# Mutating a minibinder against a peptidoglycan endopeptidase

The target is a peptidoglycan endopeptidase from Betaproteobacteria.

Target sequence: MHWSDRYLNRPYVPEVGDCASFAELVACEVLGIVPGLPGSHEDTLRAQAAQIARVKADFADRVAQPVEGHPVLLTSRGDLFHIGVMCQLAGEWWVLHADKSFGAVIRQRLRAMTMIDYKIEGFYRWKS

Starting binder: MSVEEMSPKELAKERKRLVKLFKKLYKKFKKKGDKKNAKTTKKITKILEADNVSERYDTVKLLKNARKKLKEFEAKA

In silico complex, binder last:
Amino acid sequence: MHWSDRYLNRPYVPEVGDCASFAELVACEVLGIVPGLPGSHEDTLRAQAAQIARVKADFADRVAQPVEGHPVLLTSRGDLFHIGVMCQLAGEWWVLHADKSFGAVIRQRLRAMTMIDYKIEGFYRWKS
Amino acid sequence: MSVEEMSPKELAKERKRLVKLFKKLYKKFKKKGDKKNAKTTKKITKILEADNVSERYDTVKLLKNARKKLKEFEAKA
Repeated sequence: MHWSDRYLNRPYVPEVGDCASFAELVACEVLGIVPGLPGSHEDTLRAQAAQIARVKADFADRVAQPVEGHPVLLTSRGDLFHIGVMCQLAGEWWVLHADKSFGAVIRQRLRAMTMIDYKIEGFYRWKS
Repeated sequence: MSVEEMSPKELAKERKRLVKLFKKLYKKFKKKGDKKNAKTTKKITKILEADNVSERYDTVKLLKNARKKLKEFEAKA
């Protein structure tokens, strides 16, 4: 039983259950960290880019390796930014993320993220 | 048959079945000019095709959700 199991299939809800809001929820519930991300109410490339830039600049430090429960930043085709939560499960790294297309929180192997058109931008640790 | 009751062979077959159905939905939405639903069904297809689960628990959760999404999109097509 992994701590991320209880998040699977939670609905994606724009603004309050999107990828960034979900990553912050996990930080709060699993890590006891409240990052304080400003909300983004738009799913445009510009809104997504600004949200990622704030994570990189103000809320998290880049790290060389994934850290359990901390964020991973990704880019998609068309330069849409996406954020997920790193999970170590059964000897490998997985990404737990709220996926707009699937409409839910899903968990996928890190090595499989490029197969669904994501590129890993970097691994991070929330500032505490 | 519920996804929870499926053997590994049955789960693999169900995943392939869902991929085929989502590909058909993608083609229908693309033909209708419904760019939003075409993009979404294409992404779901890629998620189902990706080698992202070996654990029964994850596969069952993924396919249950995919069946639900299938019904939603079939109603829109």

Every structure and outcome here comes from computation, and none has been measured at the bench.

## K46E

Replacing lysine with glutamate at position 46, in the binder's second helix, gives a variant that comes out behind in the prediction. Neither it nor the starting binder is placed reliably on the target, so contacts cannot explain the cost of this charge reversal. The starting binder remains the template, the running best on which each variant is built.

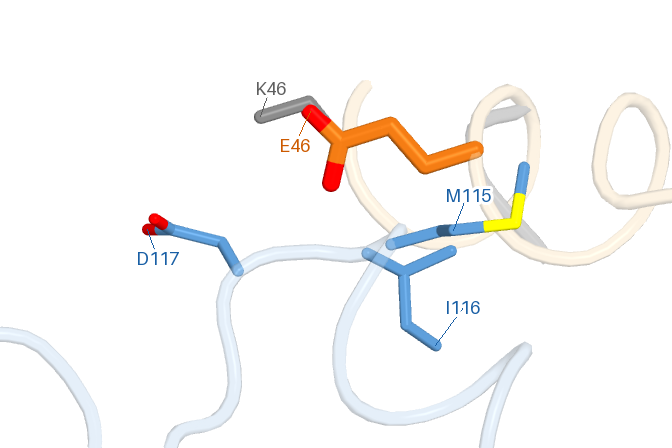
K46E near target residues M115, I116 and D117, with the old side chain in gray, the new one in orange and the target's residues in blue. Only one of the repeated predictions is pictured each time, with dashes for its possible hydrogen bonds; the text counts only contacts that most of the models share.

## D58W

D58W puts a bulky tryptophan in place of an aspartate in the binder's third helix, and it also falls behind. The binding mode stays uncertain, leaving no trustworthy contacts to interpret.

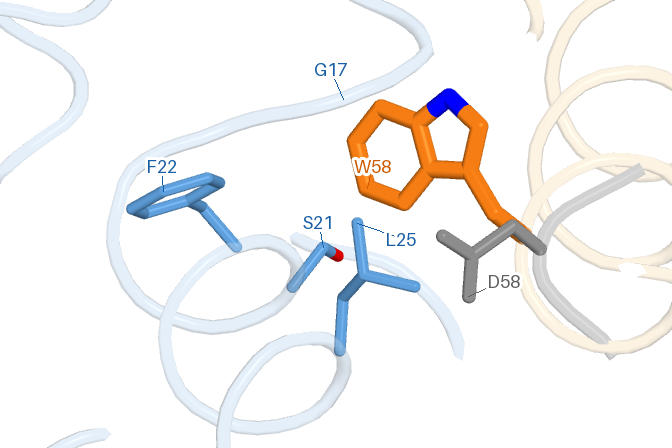
D58W with target residues G17, S21, F22 and L25, the old binder overlaid on the new pose.

## K43I

With isoleucine replacing K43 in the second helix, the binder comes out about level with the template. The model does now place it on the target, with I43 against the target's loop residue S101. That brings no clear advantage, and the mutation is not kept.

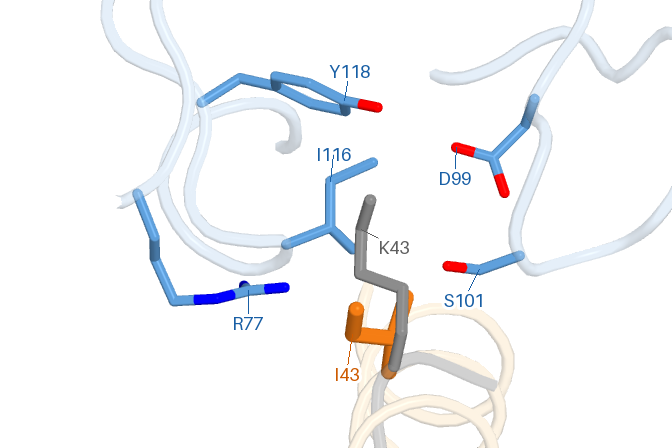
K43I among target residues R77, D99, S101, I116 and Y118.

## N65D

The prediction puts N65D, which adds a negative charge to the third helix, behind the template. Neither version settles into a dependable position, so the reason is unclear.

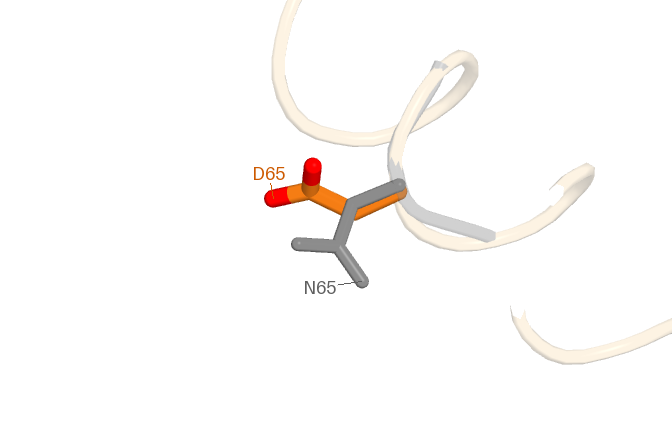
N65D with the old binder overlaid on the new pose and no target residue near enough to draw.

## K69R

K69R swaps one positive side chain for another in the third helix and comes out far ahead in the prediction. The lysine version has no reliable placement, whereas R69 hydrogen bonds to the backbone of the target's S101 and F102.

Arginine ends in a broad, flat group with several hydrogen bond donors, well suited to reaching neighboring backbone carbonyls. It plausibly anchors the helix to this target loop in a way lysine's single amine cannot. This variant becomes the template.

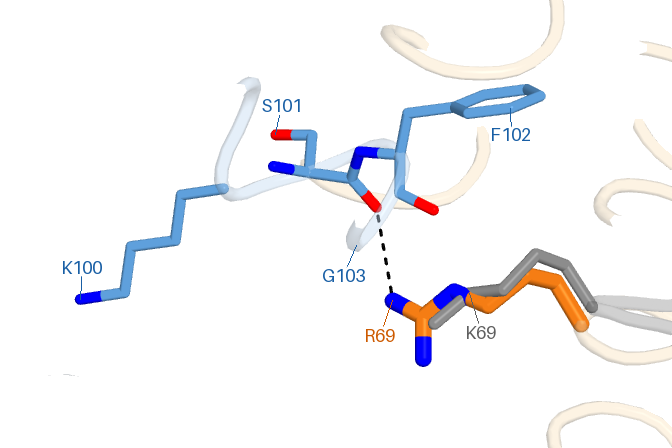
K69R beside target residues K100, S101, F102 and G103.

## T40W

Enlarging T40 in the second helix to tryptophan leaves the variant behind the new template. The threonine rests against the target's S101, and the tryptophan reaches K100 as well.

The binder's R69, however, trades its hydrogen bond to the target's F102 backbone for one to K100, and its K43 loses contact with the target's I116. The large ring seems to shift interactions that are worth more than the surface it adds.

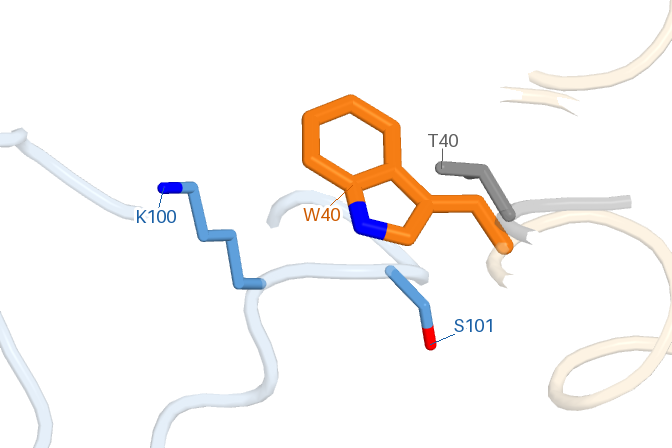
T40W next to target residues K100 and S101.

## I47T

I47T, further along the second helix, comes out behind. The isoleucine sits on a hydrophobic patch formed by the target's F102, I106 and I116, while the smaller, more polar threonine reaches only F102. New packing elsewhere, including the binder's L48 against F102, apparently cannot make up for leaving part of the patch uncovered.

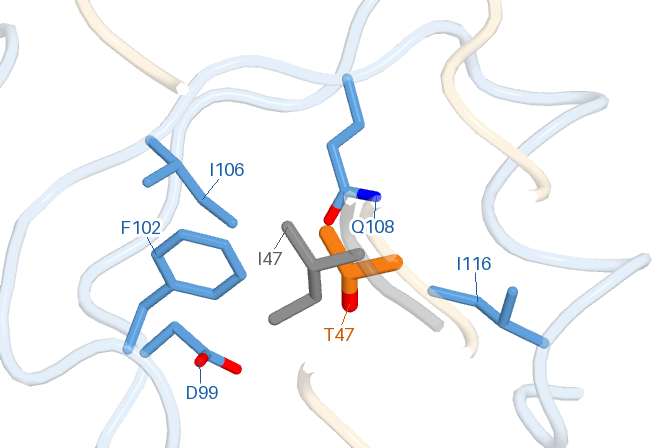
I47T with target residues D99, F102, I106, Q108 and I116.

## Y57N

Trading the third helix's Y57 for asparagine puts the variant behind in the prediction. The tyrosine lies against the target's D5 and L8 and hydrogen bonds to the D5 backbone. Asparagine only grazes those residues, and the binder's K61 also loses its hold on the target's N9. The new side chain can form hydrogen bonds, but is probably too short to stand in for the ring.

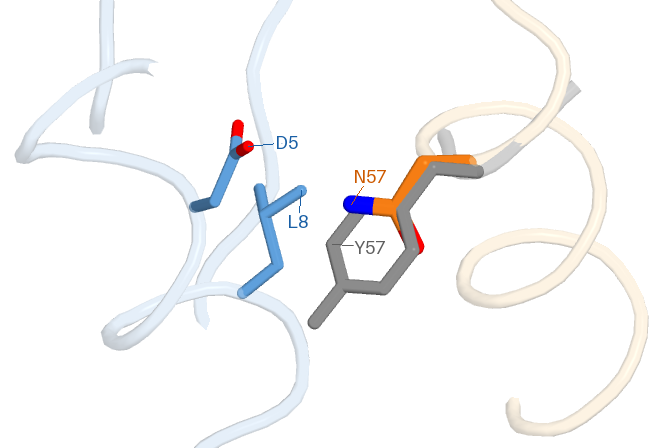
Y57N alongside target residues D5 and L8.

## L62S

L62S, also in the third helix, finishes roughly even with the template. Both leucine and serine touch the target's F102. The binder's N65 gains a hydrogen bond to that residue's backbone, while bonds to the target's R109 and N9 disappear. The gains and losses may simply cancel, and the template keeps its leucine.

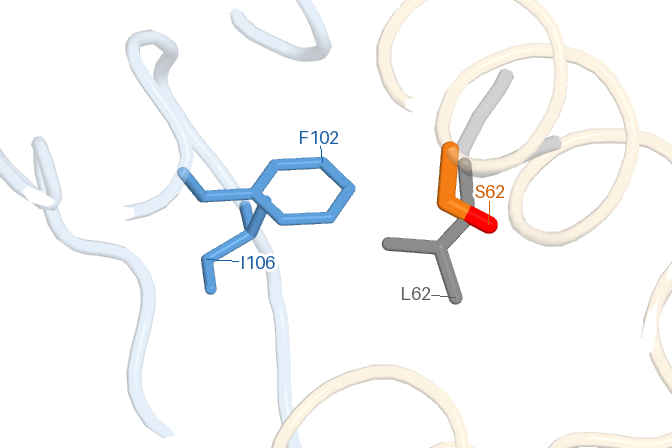
L62S near target residues F102 and I106.

## K43V

Valine at binder position 43 comes out behind lysine. K43 forms a salt bridge with the target's D99, hydrogen bonds to Y118 and lies along S101, I116 and Y118. Valine keeps only the S101 contact, and the likely problem is that it gives up polar interactions while offering none in return.

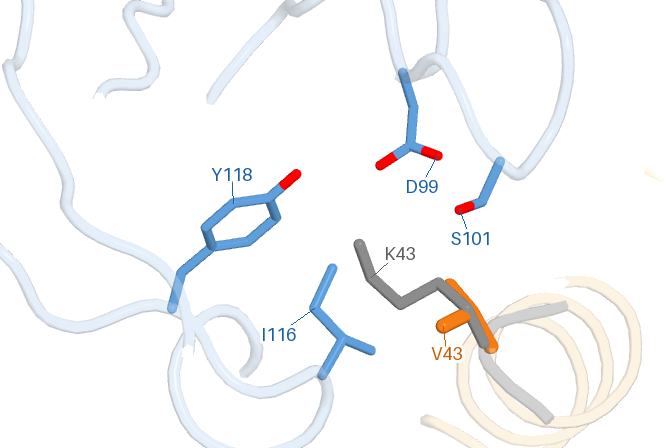
K43V with target residues D99, S101, I116 and Y118.

## I47L

I47L merely moves a branch in the side chain, yet it lands far behind in the prediction. With isoleucine, the second helix engages the target's F102, I106 and I116. With leucine, the binder no longer has a dependable placement at all. No new contacts are available to explain this, though it suggests that the patch is sensitive to shape as well as hydrophobicity.

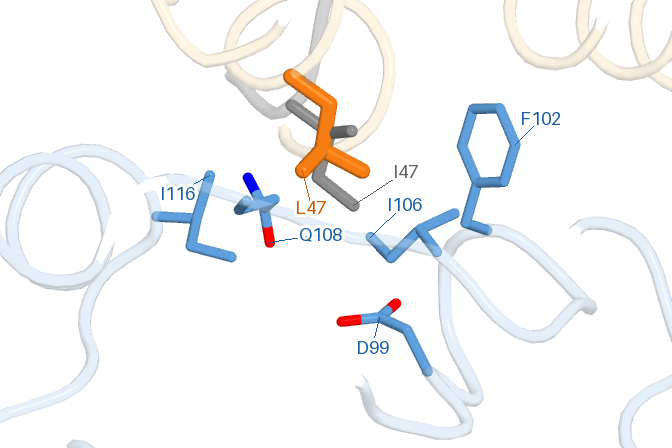
I47L shown with target residues D99, F102, I106, Q108 and I116.

## D58H

Changing the binder's D58 to histidine gives a variant that trails the template. The aspartate forms a salt bridge with R107, on a strand of the target, whereas histidine just leans against R107 and L8. The binder's S54 also loses its hydrogen bond to the target's R109. Ring packing appears to be a poor substitute for a polar link here.

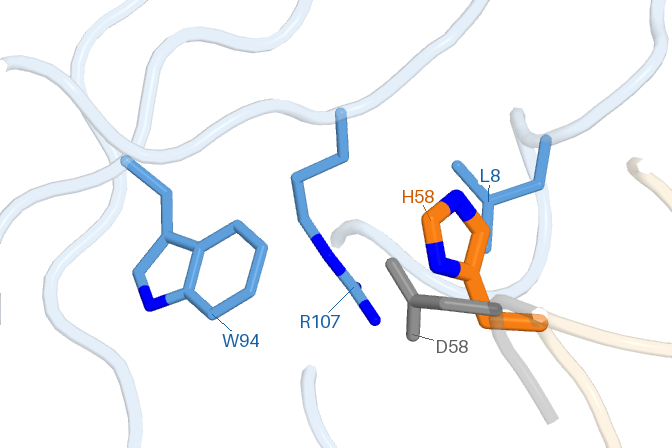
D58H among target residues L8, W94 and R107.

## K43N

K43N shortens the second helix's lysine to a neutral amide and comes out ahead in the prediction. Asparagine gives up the salt bridge to the target's D99 and the contacts with I116 and Y118, but it stays against S101 and adds a hydrogen bond to it.

Valine, tried on the same template, touches S101 without that bond and falls behind. The comparison suggests that a short, well-placed hydrogen bond can outweigh the wider contacts of a flexible lysine. K43N joins K69R in the template.

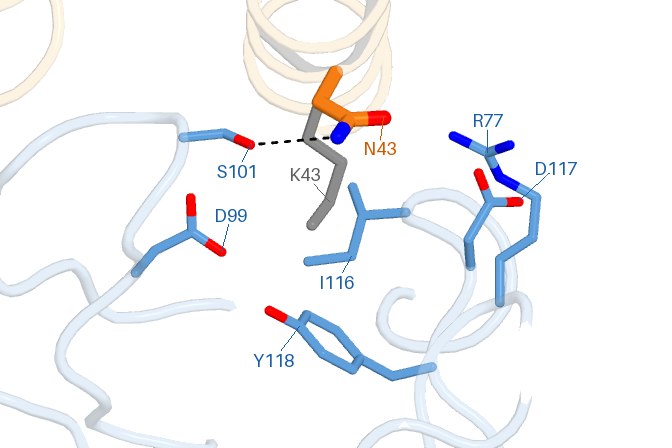
K43N surrounded by target residues R77, D99, S101, I116, D117 and Y118.

## N43G

Removing that side chain with N43G sends the variant far behind. Where asparagine both packs and hydrogen bonds with the target's S101, glycine hardly makes contact. Glycine also tends to destabilize helices, which may add to the loss.

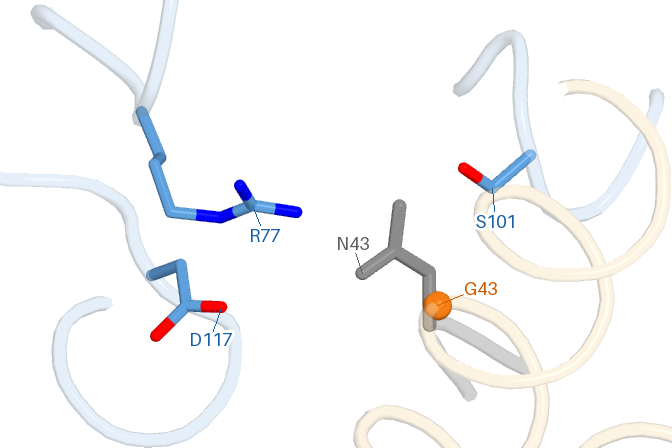
N43G near target residues R77, S101 and D117.

## A50M

A50M, in the second helix, comes out far behind in the prediction. Alanine touches the target's M115, and the longer methionine extends to A112 and I116 too.

Meanwhile, the binder's I47 loses the target's I116, its K46 loses packing against the target's D117, and its E55 moves close to the target's similarly charged D5. Methionine may act as a wedge, gaining contacts while displacing its neighbors.

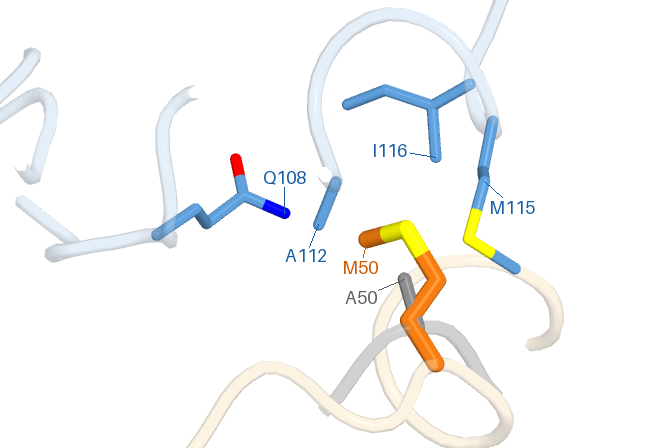
A50M with target residues Q108, A112, M115 and I116.

## D58F

Phenylalanine in place of the binder's D58 also ends up far behind the template. It contacts the target's L8, I106 and R107, but sacrifices the salt bridge to R107. As with histidine, added surface does not seem to repay the missing polar interaction, and phenylalanine has no polar group to offer.

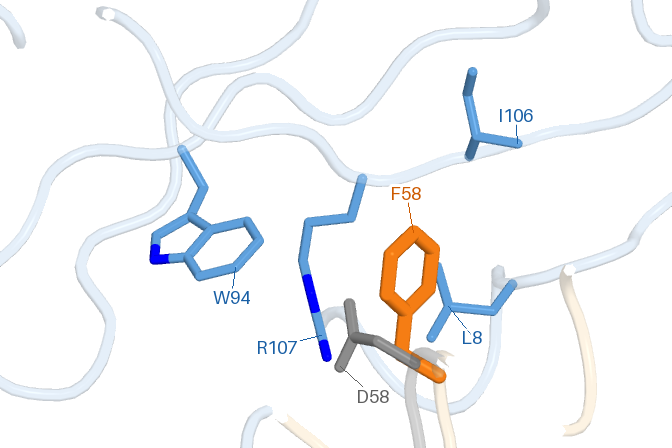
D58F beside target residues L8, W94, I106 and R107.

## D58N

D58N removes the charge at that position while keeping the size, and comes out far ahead in the prediction. In place of the salt bridge, asparagine hydrogen bonds to both the side chain and the backbone of the target's R107, and it rests against W94. The binder's E55 also reaches W94, and its L62 meets the target's I106.

An amide can donate hydrogen bonds as well as accept them. That probably lets it pair with the target strand in a way aspartate cannot, without the bulk of the rings tried here. The mutation is kept.

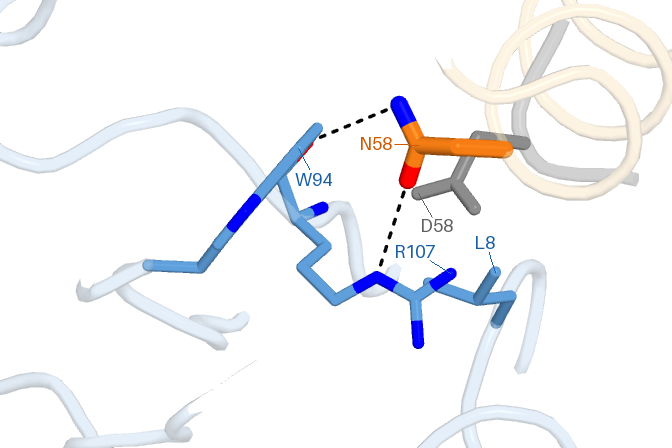
D58N with target residues L8, W94 and R107.

## K43N, D58N and K69R together

The best design overall carries these three mutations. It comes out far ahead of the starting binder, with a confidently predicted interface.

Final binder: MSVEEMSPKELAKERKRLVKLFKKLYKKFKKKGDKKNAKTTKNITKILEADNVSERYNTVKLLKNARKRLKEFEAKA

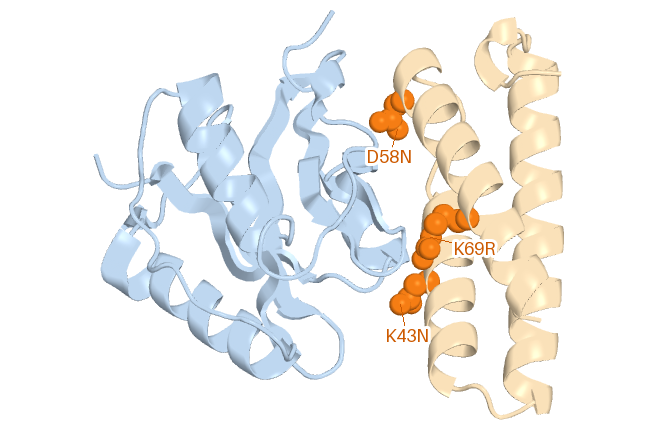
The whole final complex, with the target in pale blue, the binder in pale orange and the side chains that differ from the start as orange spheres.

## What the predictions favor against this target

The predictions favor a pair of helices that cover the target's F102, I106 and I116 with hydrophobic side chains. Binder I47 touches all three, and isoleucine is preferred there over both threonine and leucine. Binder I44, L62 and A66 also gather around F102, although position 62 tolerates serine on the template where it is tried.

Around that core, they favor well-placed hydrogen bonds: arginine at binder position 69 for the target's S101 and F102 backbone, asparagine at 43 for S101, and asparagine at 58 for R107. At binder position 57, tyrosine has the reach to meet the target's D5 and L8.

The changes to avoid, by these predictions, are added bulk at binder positions 40 and 50, aromatic rings at 58, a short side chain at 57, and glycine or valine at 43. Touching more of this target is not enough, since the larger side chains tried here tend to cost interactions the binder already has.